Client: The target is the DUF4911 domain-containing protein from Caldisericum exile: MEDLNEVKKREVVRRIKMKKEWIWFVQAIFEDTHMAAITLGDSESLTFFYDKKNEDFINEYLSKIFAFLEKEDL

The starting nanobody, numbered sequentially: QVQLQESGGGLVQPGGSLRLSCAASGDGFDKYAMGWYRQAPGHQRELVAVKLAPDFDLYTESVKGRFTISRDNARKMVYLQMNSLKPEDTAVYYCNAMGKRPGGGPGRANRYWGQGTQVTVSS

Structure prediction before any mutation:
Amino acid sequence: MEDLNEVKKREVVRRIKMKKEWIWFVQAIFEDTHMAAITLGDSESLTFFYDKKNEDFINEYLSKIFAFLEKEDL
Amino acid sequence: QVQLQESGGGLVQPGGSLRLSCAASGDGFDKYAMGWYRQAPGHQRELVAVKLAPDFDLYTESVKGRFTISRDNARKMVYLQMNSLKPEDTAVYYCNAMGKRPGGGPGRANRYWGQGTQVTVSS
């Protein structure tokens, strides 16, 4: 796995807007996956840091989590 | 509030199977995202599987195709079928409920955890 250190340079930084009420849930789930580091962006966004090779996984999770949260009456 | 109790852990050889069960009591079970998490010695607790909706399951990559989460809202049960077990799956497995409930707030997950059940995969 000698190429893993070079892959660190392909880290993706992505700011994603969402409802303020969703931030706690999205942050909790993704921190539990250990596939991304997350910081609070502003009051209505999270900033994701992840290896680009995990982007399909991140997108799949976001899509499903958002679908779930749309059904919750916040 | 919801209370969770896991069962079904044990010692199994590599390649074996186990089925974990989580019994929930309390109000609002059907409004929670139910999941299974695990923690091995020296590691952070990690997500294994979450059942978000009838057709929406999330799995950590290392268990895809081997583990299946399911839930029975009528019986307030959550299950984790674990097949093709590997030594790397050795951990304490926790049932988790997460969602919007009284007492939750912005920036804090409204989470409920069971006590955990030990799964050991060893020859």

Consultant: Every structure and binding outcome here is computed rather than measured.

Client: The first trial gives the binder leucine in place of Ala33 and tyrosines in place of Asp57 and Leu58. What happens?

Consultant: Predicted affinity is essentially unchanged, so the starting design stays. In CDR1, residue 33 keeps the target's Phe25 and trades Phe68 for Ile29. In CDR2, residue 57 loses its backbone hydrogen bond to the target's Lys64, and residue 58 leaves Tyr61, Lys64 and Ile65 for Thr33 and Phe57. Binder Asp55 gains a salt bridge to that lysine, so gains and losses may cancel.

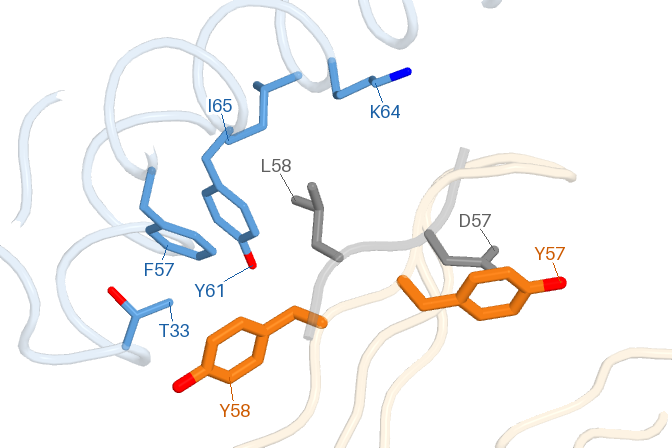
Tyrosines replacing Leu58 and Asp57 near target Tyr61, Lys64 and Ile65, with old side chains gray, new ones orange and target residues blue. Dashes in these pictures mark polar contacts in a single prediction; the text follows the consensus of the predictions, so the two can differ.

Client: What about arginines in place of Met98 and Asn110, in CDR3?

Consultant: The calculation disfavors them and finds no reliable pose. Met98 lies against the target's Trp24, Phe25 and Ile29, a hydrophobic patch that probably suits a charge poorly. Asn110 only grazes Trp24.

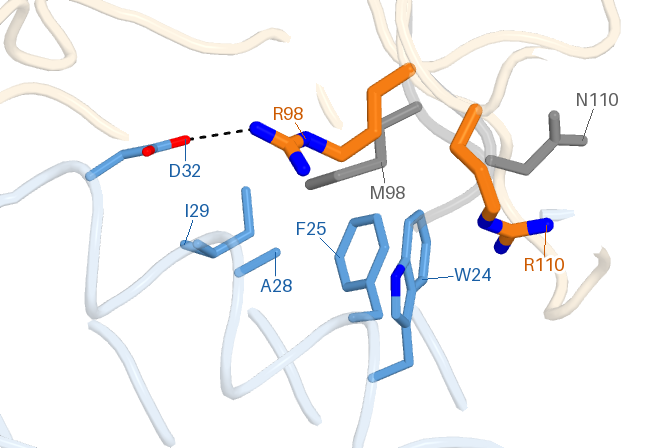
Arginines replacing Met98 and Asn110 near target Trp24, Phe25 and Ile29.

Client: And tyrosine in place of Lys31, isoleucine in place of Leu58 and valine in place of Met98?

Consultant: Predicted affinity falls, with no dependable pose. Lys31 hardly reaches the target, whereas Leu58 and Met98 both pack against its helices. The replacements may fit less well there, though none is tested alone.

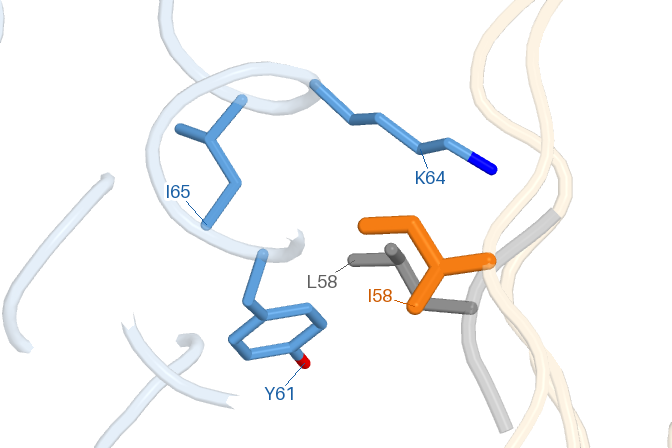
Isoleucine replacing Leu58 beside target Tyr61, Lys64 and Ile65.

Client: Suppose we put tyrosines in place of Ala33 and Met98?

Consultant: That is predicted to destabilize the complex, and the pose is uncertain. Both original residues touch the target's Phe25, so two bulky rings might crowd the same spot.

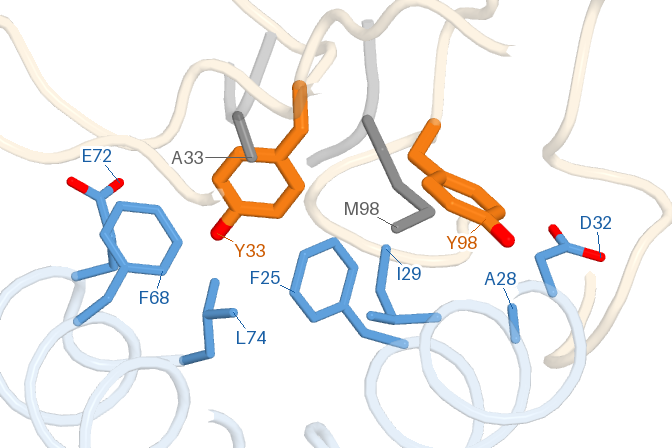
Tyrosines replacing Met98 and Ala33 near target Phe25, Ile29 and Phe68.

Client: How about proline in place of Gly104, leucine in place of Gly107 and asparagine in place of Ala109?

Consultant: Predicted affinity rises sharply, making this the best design so far. None of these new CDR3 residues touches the target steadily, so their contacts don't explain it. In the framework, Arg45 gains a salt bridge to the target's Asp32, and Glu61 packs against the target's Phe57. Replacing flexible glycines may steady the loop, but that is an inference.

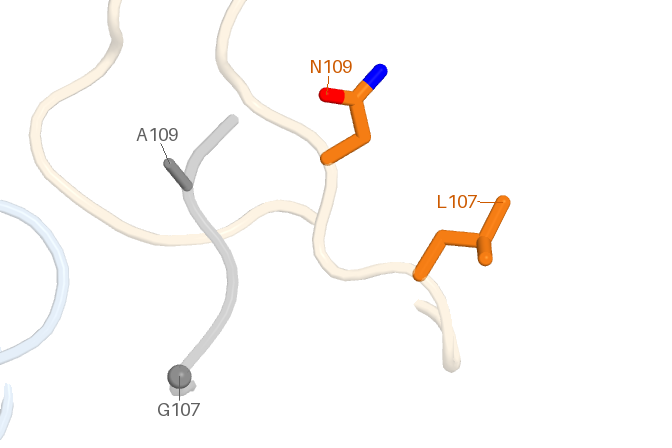
Asparagine replacing Ala109 and leucine replacing Gly107, with the old binder laid onto the new pose and no target residue close enough to draw.

Client: Next, asparagine in place of Leu52 and serine in place of Gly99?

Consultant: The calculation strongly disfavors the pair and yields no trustworthy pose. Leu52, in CDR2, nestles among the target's Phe25, Lys64, Ile65 and Phe68, while Gly99 only brushes the surface. A polar amide probably cannot replace leucine's hydrophobic packing.

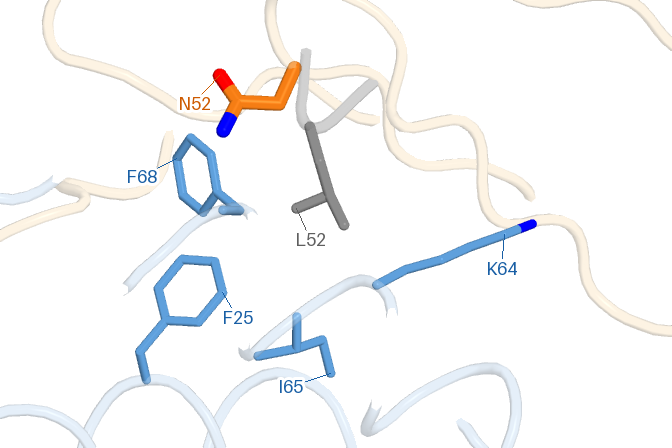
Asparagine replacing Leu52, laid onto the earlier design's pose, beside target Phe25, Lys64, Ile65 and Phe68.

Client: What of asparagine in place of Lys100 and histidine in place of Arg111, both in CDR3?

Consultant: They are expected to reduce affinity greatly. Lys100 packs against the target's Phe68, Leu69 and Glu72 and hydrogen-bonds to the Phe68 backbone. Arg111 lies against the target's Trp24 and Ala28 and forms a salt bridge with Asp32. Both shorter replacements make only glancing contact, suggesting lost reach.

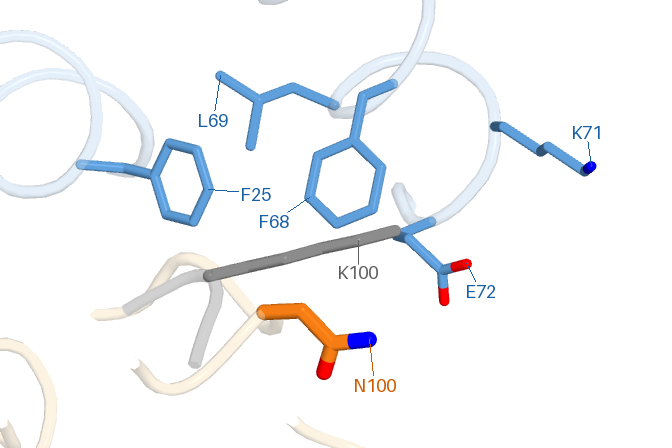
Asparagine replacing Lys100 near target Phe25, Phe68, Leu69 and Glu72.

Client: And isoleucine in place of Phe56 alone?

Consultant: It is predicted to stabilize the complex, giving a new best design so far. In CDR2, Phe56 rests on the target's Ala67, while isoleucine also meets Lys64. The smaller branched side chain may sit better along that helix.

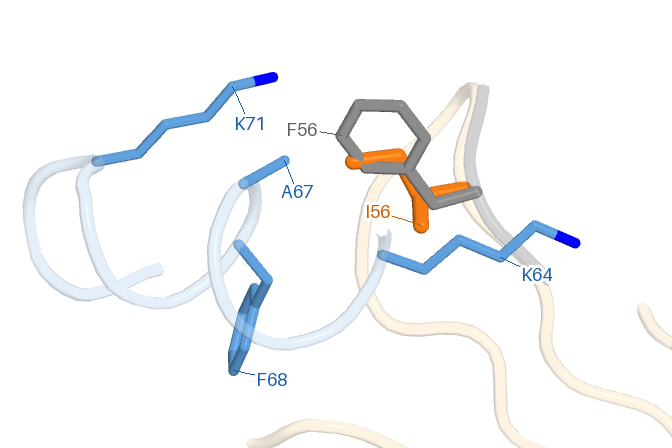
Isoleucine replacing Phe56 near target Lys64, Ala67 and Phe68.

Client: Now valine in place of Ala33 and isoleucine in place of Lys100?

Consultant: Predicted affinity rises, and both changes join the best design so far. Val33 keeps the target's Phe25 and Phe68, with more bulk than alanine. Ile100 gives up lysine's hydrogen bonds and a salt bridge to the target's Asp73, but packs against Phe25, Phe68 and Leu74. Hydrophobic packing plausibly outweighs those losses, though the changes cannot be separated. Binder Asn109 also settles against the target's Trp24.

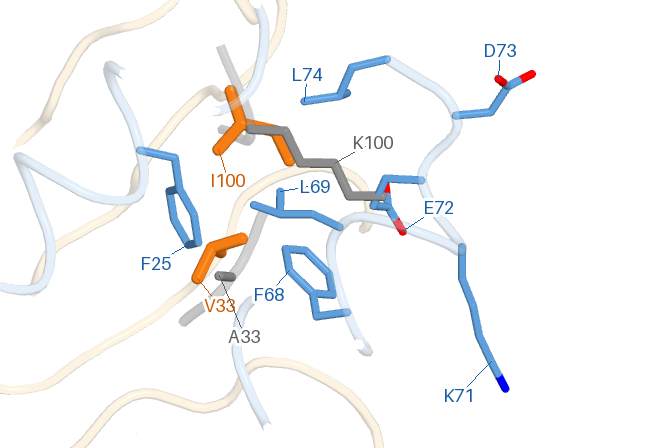
Isoleucine replacing Lys100 and valine replacing Ala33 near target Phe25, Phe68 and Leu74.

Client: What about methionine in place of Leu58 and serine in place of Asn109?

Consultant: The calculation disfavors them. Methionine keeps leucine's target partners, now Ile29, Tyr61, Lys64 and Ile65. Serine loses the target's Trp24, and binder Ile100 loses Phe25. Other loop residues pick up Trp24, so the contacts only partly explain the result.

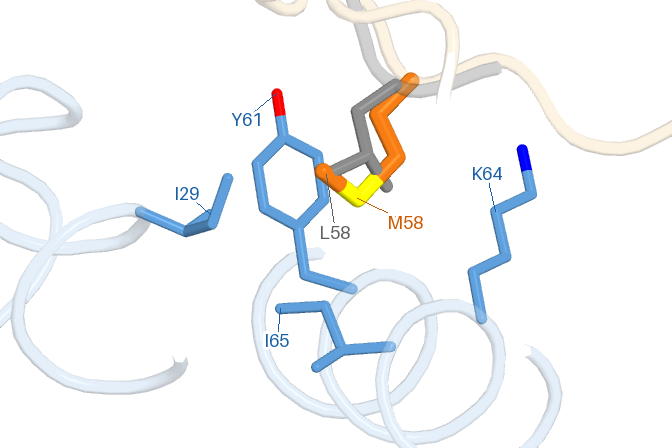
Methionine replacing Leu58 among target Ile29, Tyr61, Lys64 and Ile65.

Client: And valine in place of Leu58, phenylalanine in place of Tyr59 and aspartate in place of Arg101?

Consultant: These are expected to reduce affinity. Valine, perhaps too short, loses the target's Ile29 and Ile65. Residue 59 keeps its hydrogen bond to the target's Tyr61, which uses the binder's backbone. Residue 101 loses faint contact with the target's acidic tail, where another negative charge may be unwelcome.

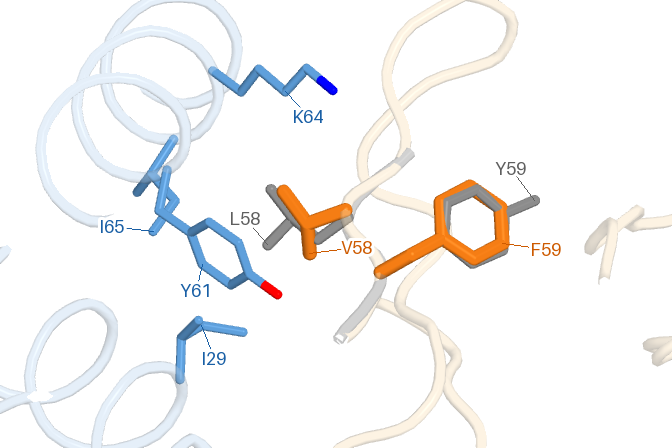
Valine replacing Leu58 and phenylalanine replacing Tyr59 near target Ile29, Tyr61, Lys64 and Ile65.

Client: How do valine in place of Ile56, methionine in place of Asn109 and isoleucine in place of Arg111 fare?

Consultant: Predicted affinity falls. Valine still meets the target's Lys64, but methionine loses Trp24. Ile111 keeps Trp24 yet cannot form arginine's salt bridges to the target's Glu31 and Asp32, a likely cost.

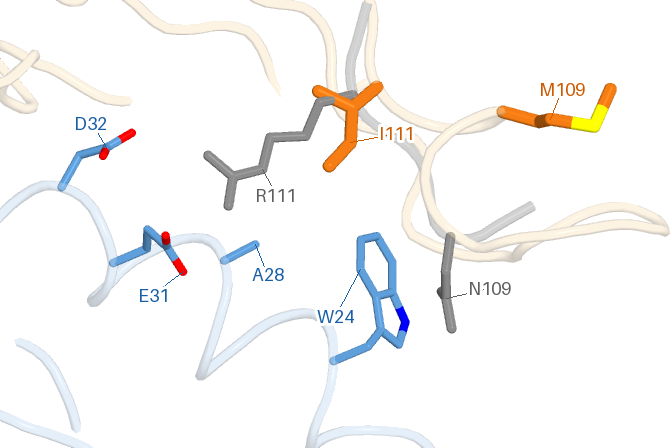
Isoleucine replacing Arg111 and methionine replacing Asn109 near target Trp24, Glu31 and Asp32.

Client: Then valine in place of Leu52 and glutamine in place of Asn110?

Consultant: They are predicted to destabilize the complex substantially. Valine keeps only the target's Phe68, losing Phe25, Lys64 and Ile65, while residue 110 still just skims Trp24. This suggests position 52 needs leucine's length as well as its hydrophobicity.

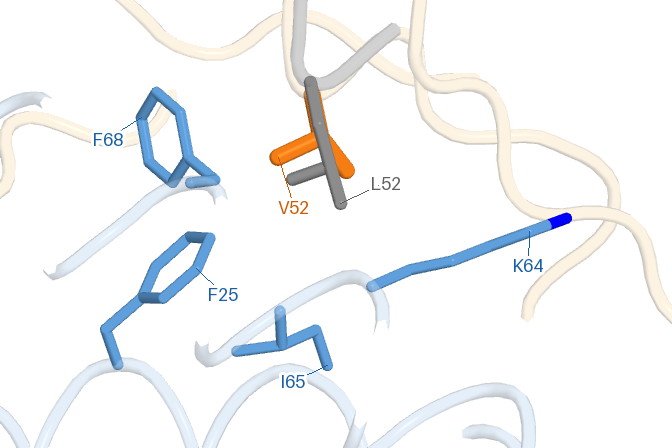
Valine replacing Leu52 beside target Phe25, Lys64, Ile65 and Phe68.

Client: What about alanine in place of Leu52 and phenylalanines in place of Asp57 and Ile100?

Consultant: Predicted affinity falls steeply, and no credible pose emerges. Alanine probably leaves leucine's space unfilled, and a ring at 100 may crowd the target's Phe25 and Phe68. Asp57 bonds to the target through its backbone, so that change is harder to judge.

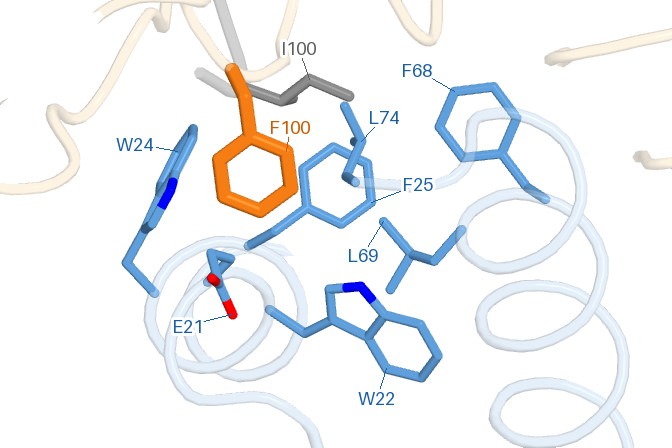
Phenylalanine replacing Ile100 near target Phe25, Phe68 and Leu74.

Client: And aspartate in place of Leu58 alone?

Consultant: It is expected to reduce affinity greatly. Aspartate gains a salt bridge to the target's Lys64, but loses Ile29 and Ile65 and sits near the like-charged Glu60. Framework Leu47 also loses its packing and backbone hydrogen bond with the target's Asp32. The new salt bridge apparently cannot repay those losses.

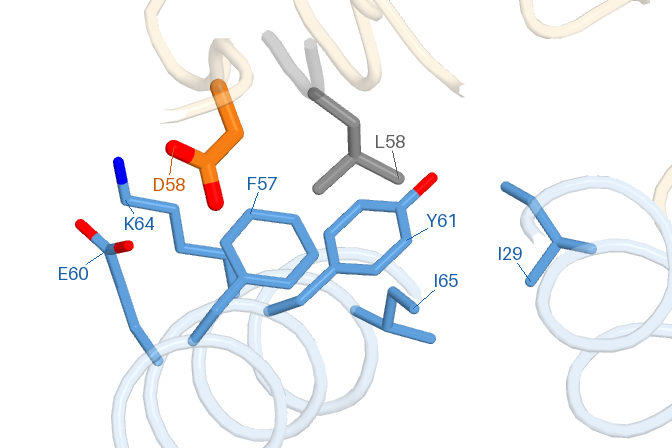
Aspartate replacing Leu58 near target Ile29, Glu60, Lys64 and Ile65.

Client: What about glycine in place of Val33 and valine in place of Pro102?

Consultant: They are predicted to destabilize the complex. Glycine has no side chain to meet the target's Phe25 and Phe68, probably the larger loss, since Pro102 only grazes the target's Glu21 and its replacement makes no lasting contact.

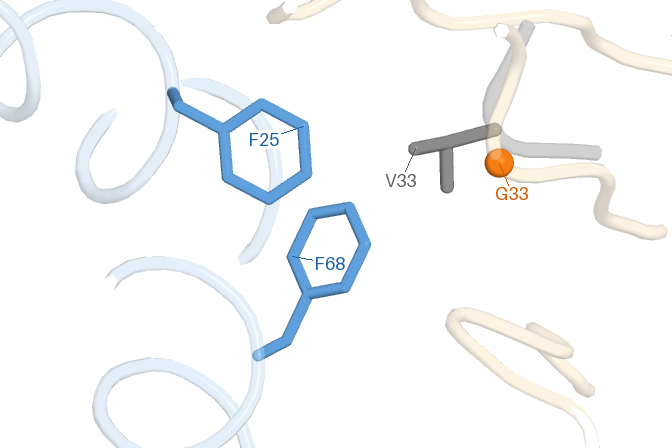
Glycine replacing Val33 beside target Phe25 and Phe68.

Client: Which design is best overall?

Consultant: The one carrying Val33, Ile56, Ile100, Pro104, Leu107 and Asn109. Its predicted affinity is far above the starting design's, and its interface is modelled confidently.

Its sequence is: QVQLQESGGGLVQPGGSLRLSCAASGDGFDKYVMGWYRQAPGHQRELVAVKLAPDIDLYTESVKGRFTISRDNARKMVYLQMNSLKPEDTAVYYCNAMGIRPGPGPLRNNRYWGQGTQVTVSS

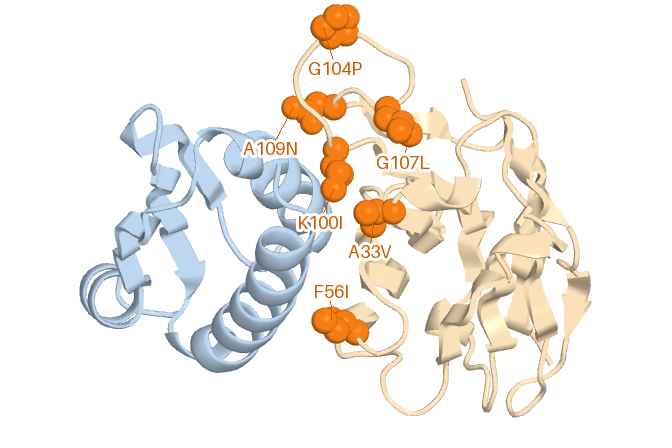
The final complex, with the target pale blue, the binder pale orange and side chains that differ from the start as orange spheres.

Client: So what does this target want from a binder?

Consultant: The predictions favor well-fitted hydrophobic side chains over the target's Phe25, Ile29, Ile65 and Phe68. On the binder, that means leucine at 52 and 58, methionine at 98, valine at 33 and isoleucine at 100, with isoleucine at 56 against the target's Lys64.

Around that core, they favor binder Arg45 and Arg111 facing the target's Asp32, binder Lys64 paired with target Glu60, and backbone hydrogen bonds from binder residues 45, 47, 57 and 59. They also favor Pro104, Leu107 and Asn109 together, possibly for loop shape.

The predictions argue against aspartate at 58, shorter or polar residues at 52, charge or a bulky ring at 98, glycine at 33 and losing Arg111. Only the aspartate is tested alone; the other cautions are inferred from combined changes.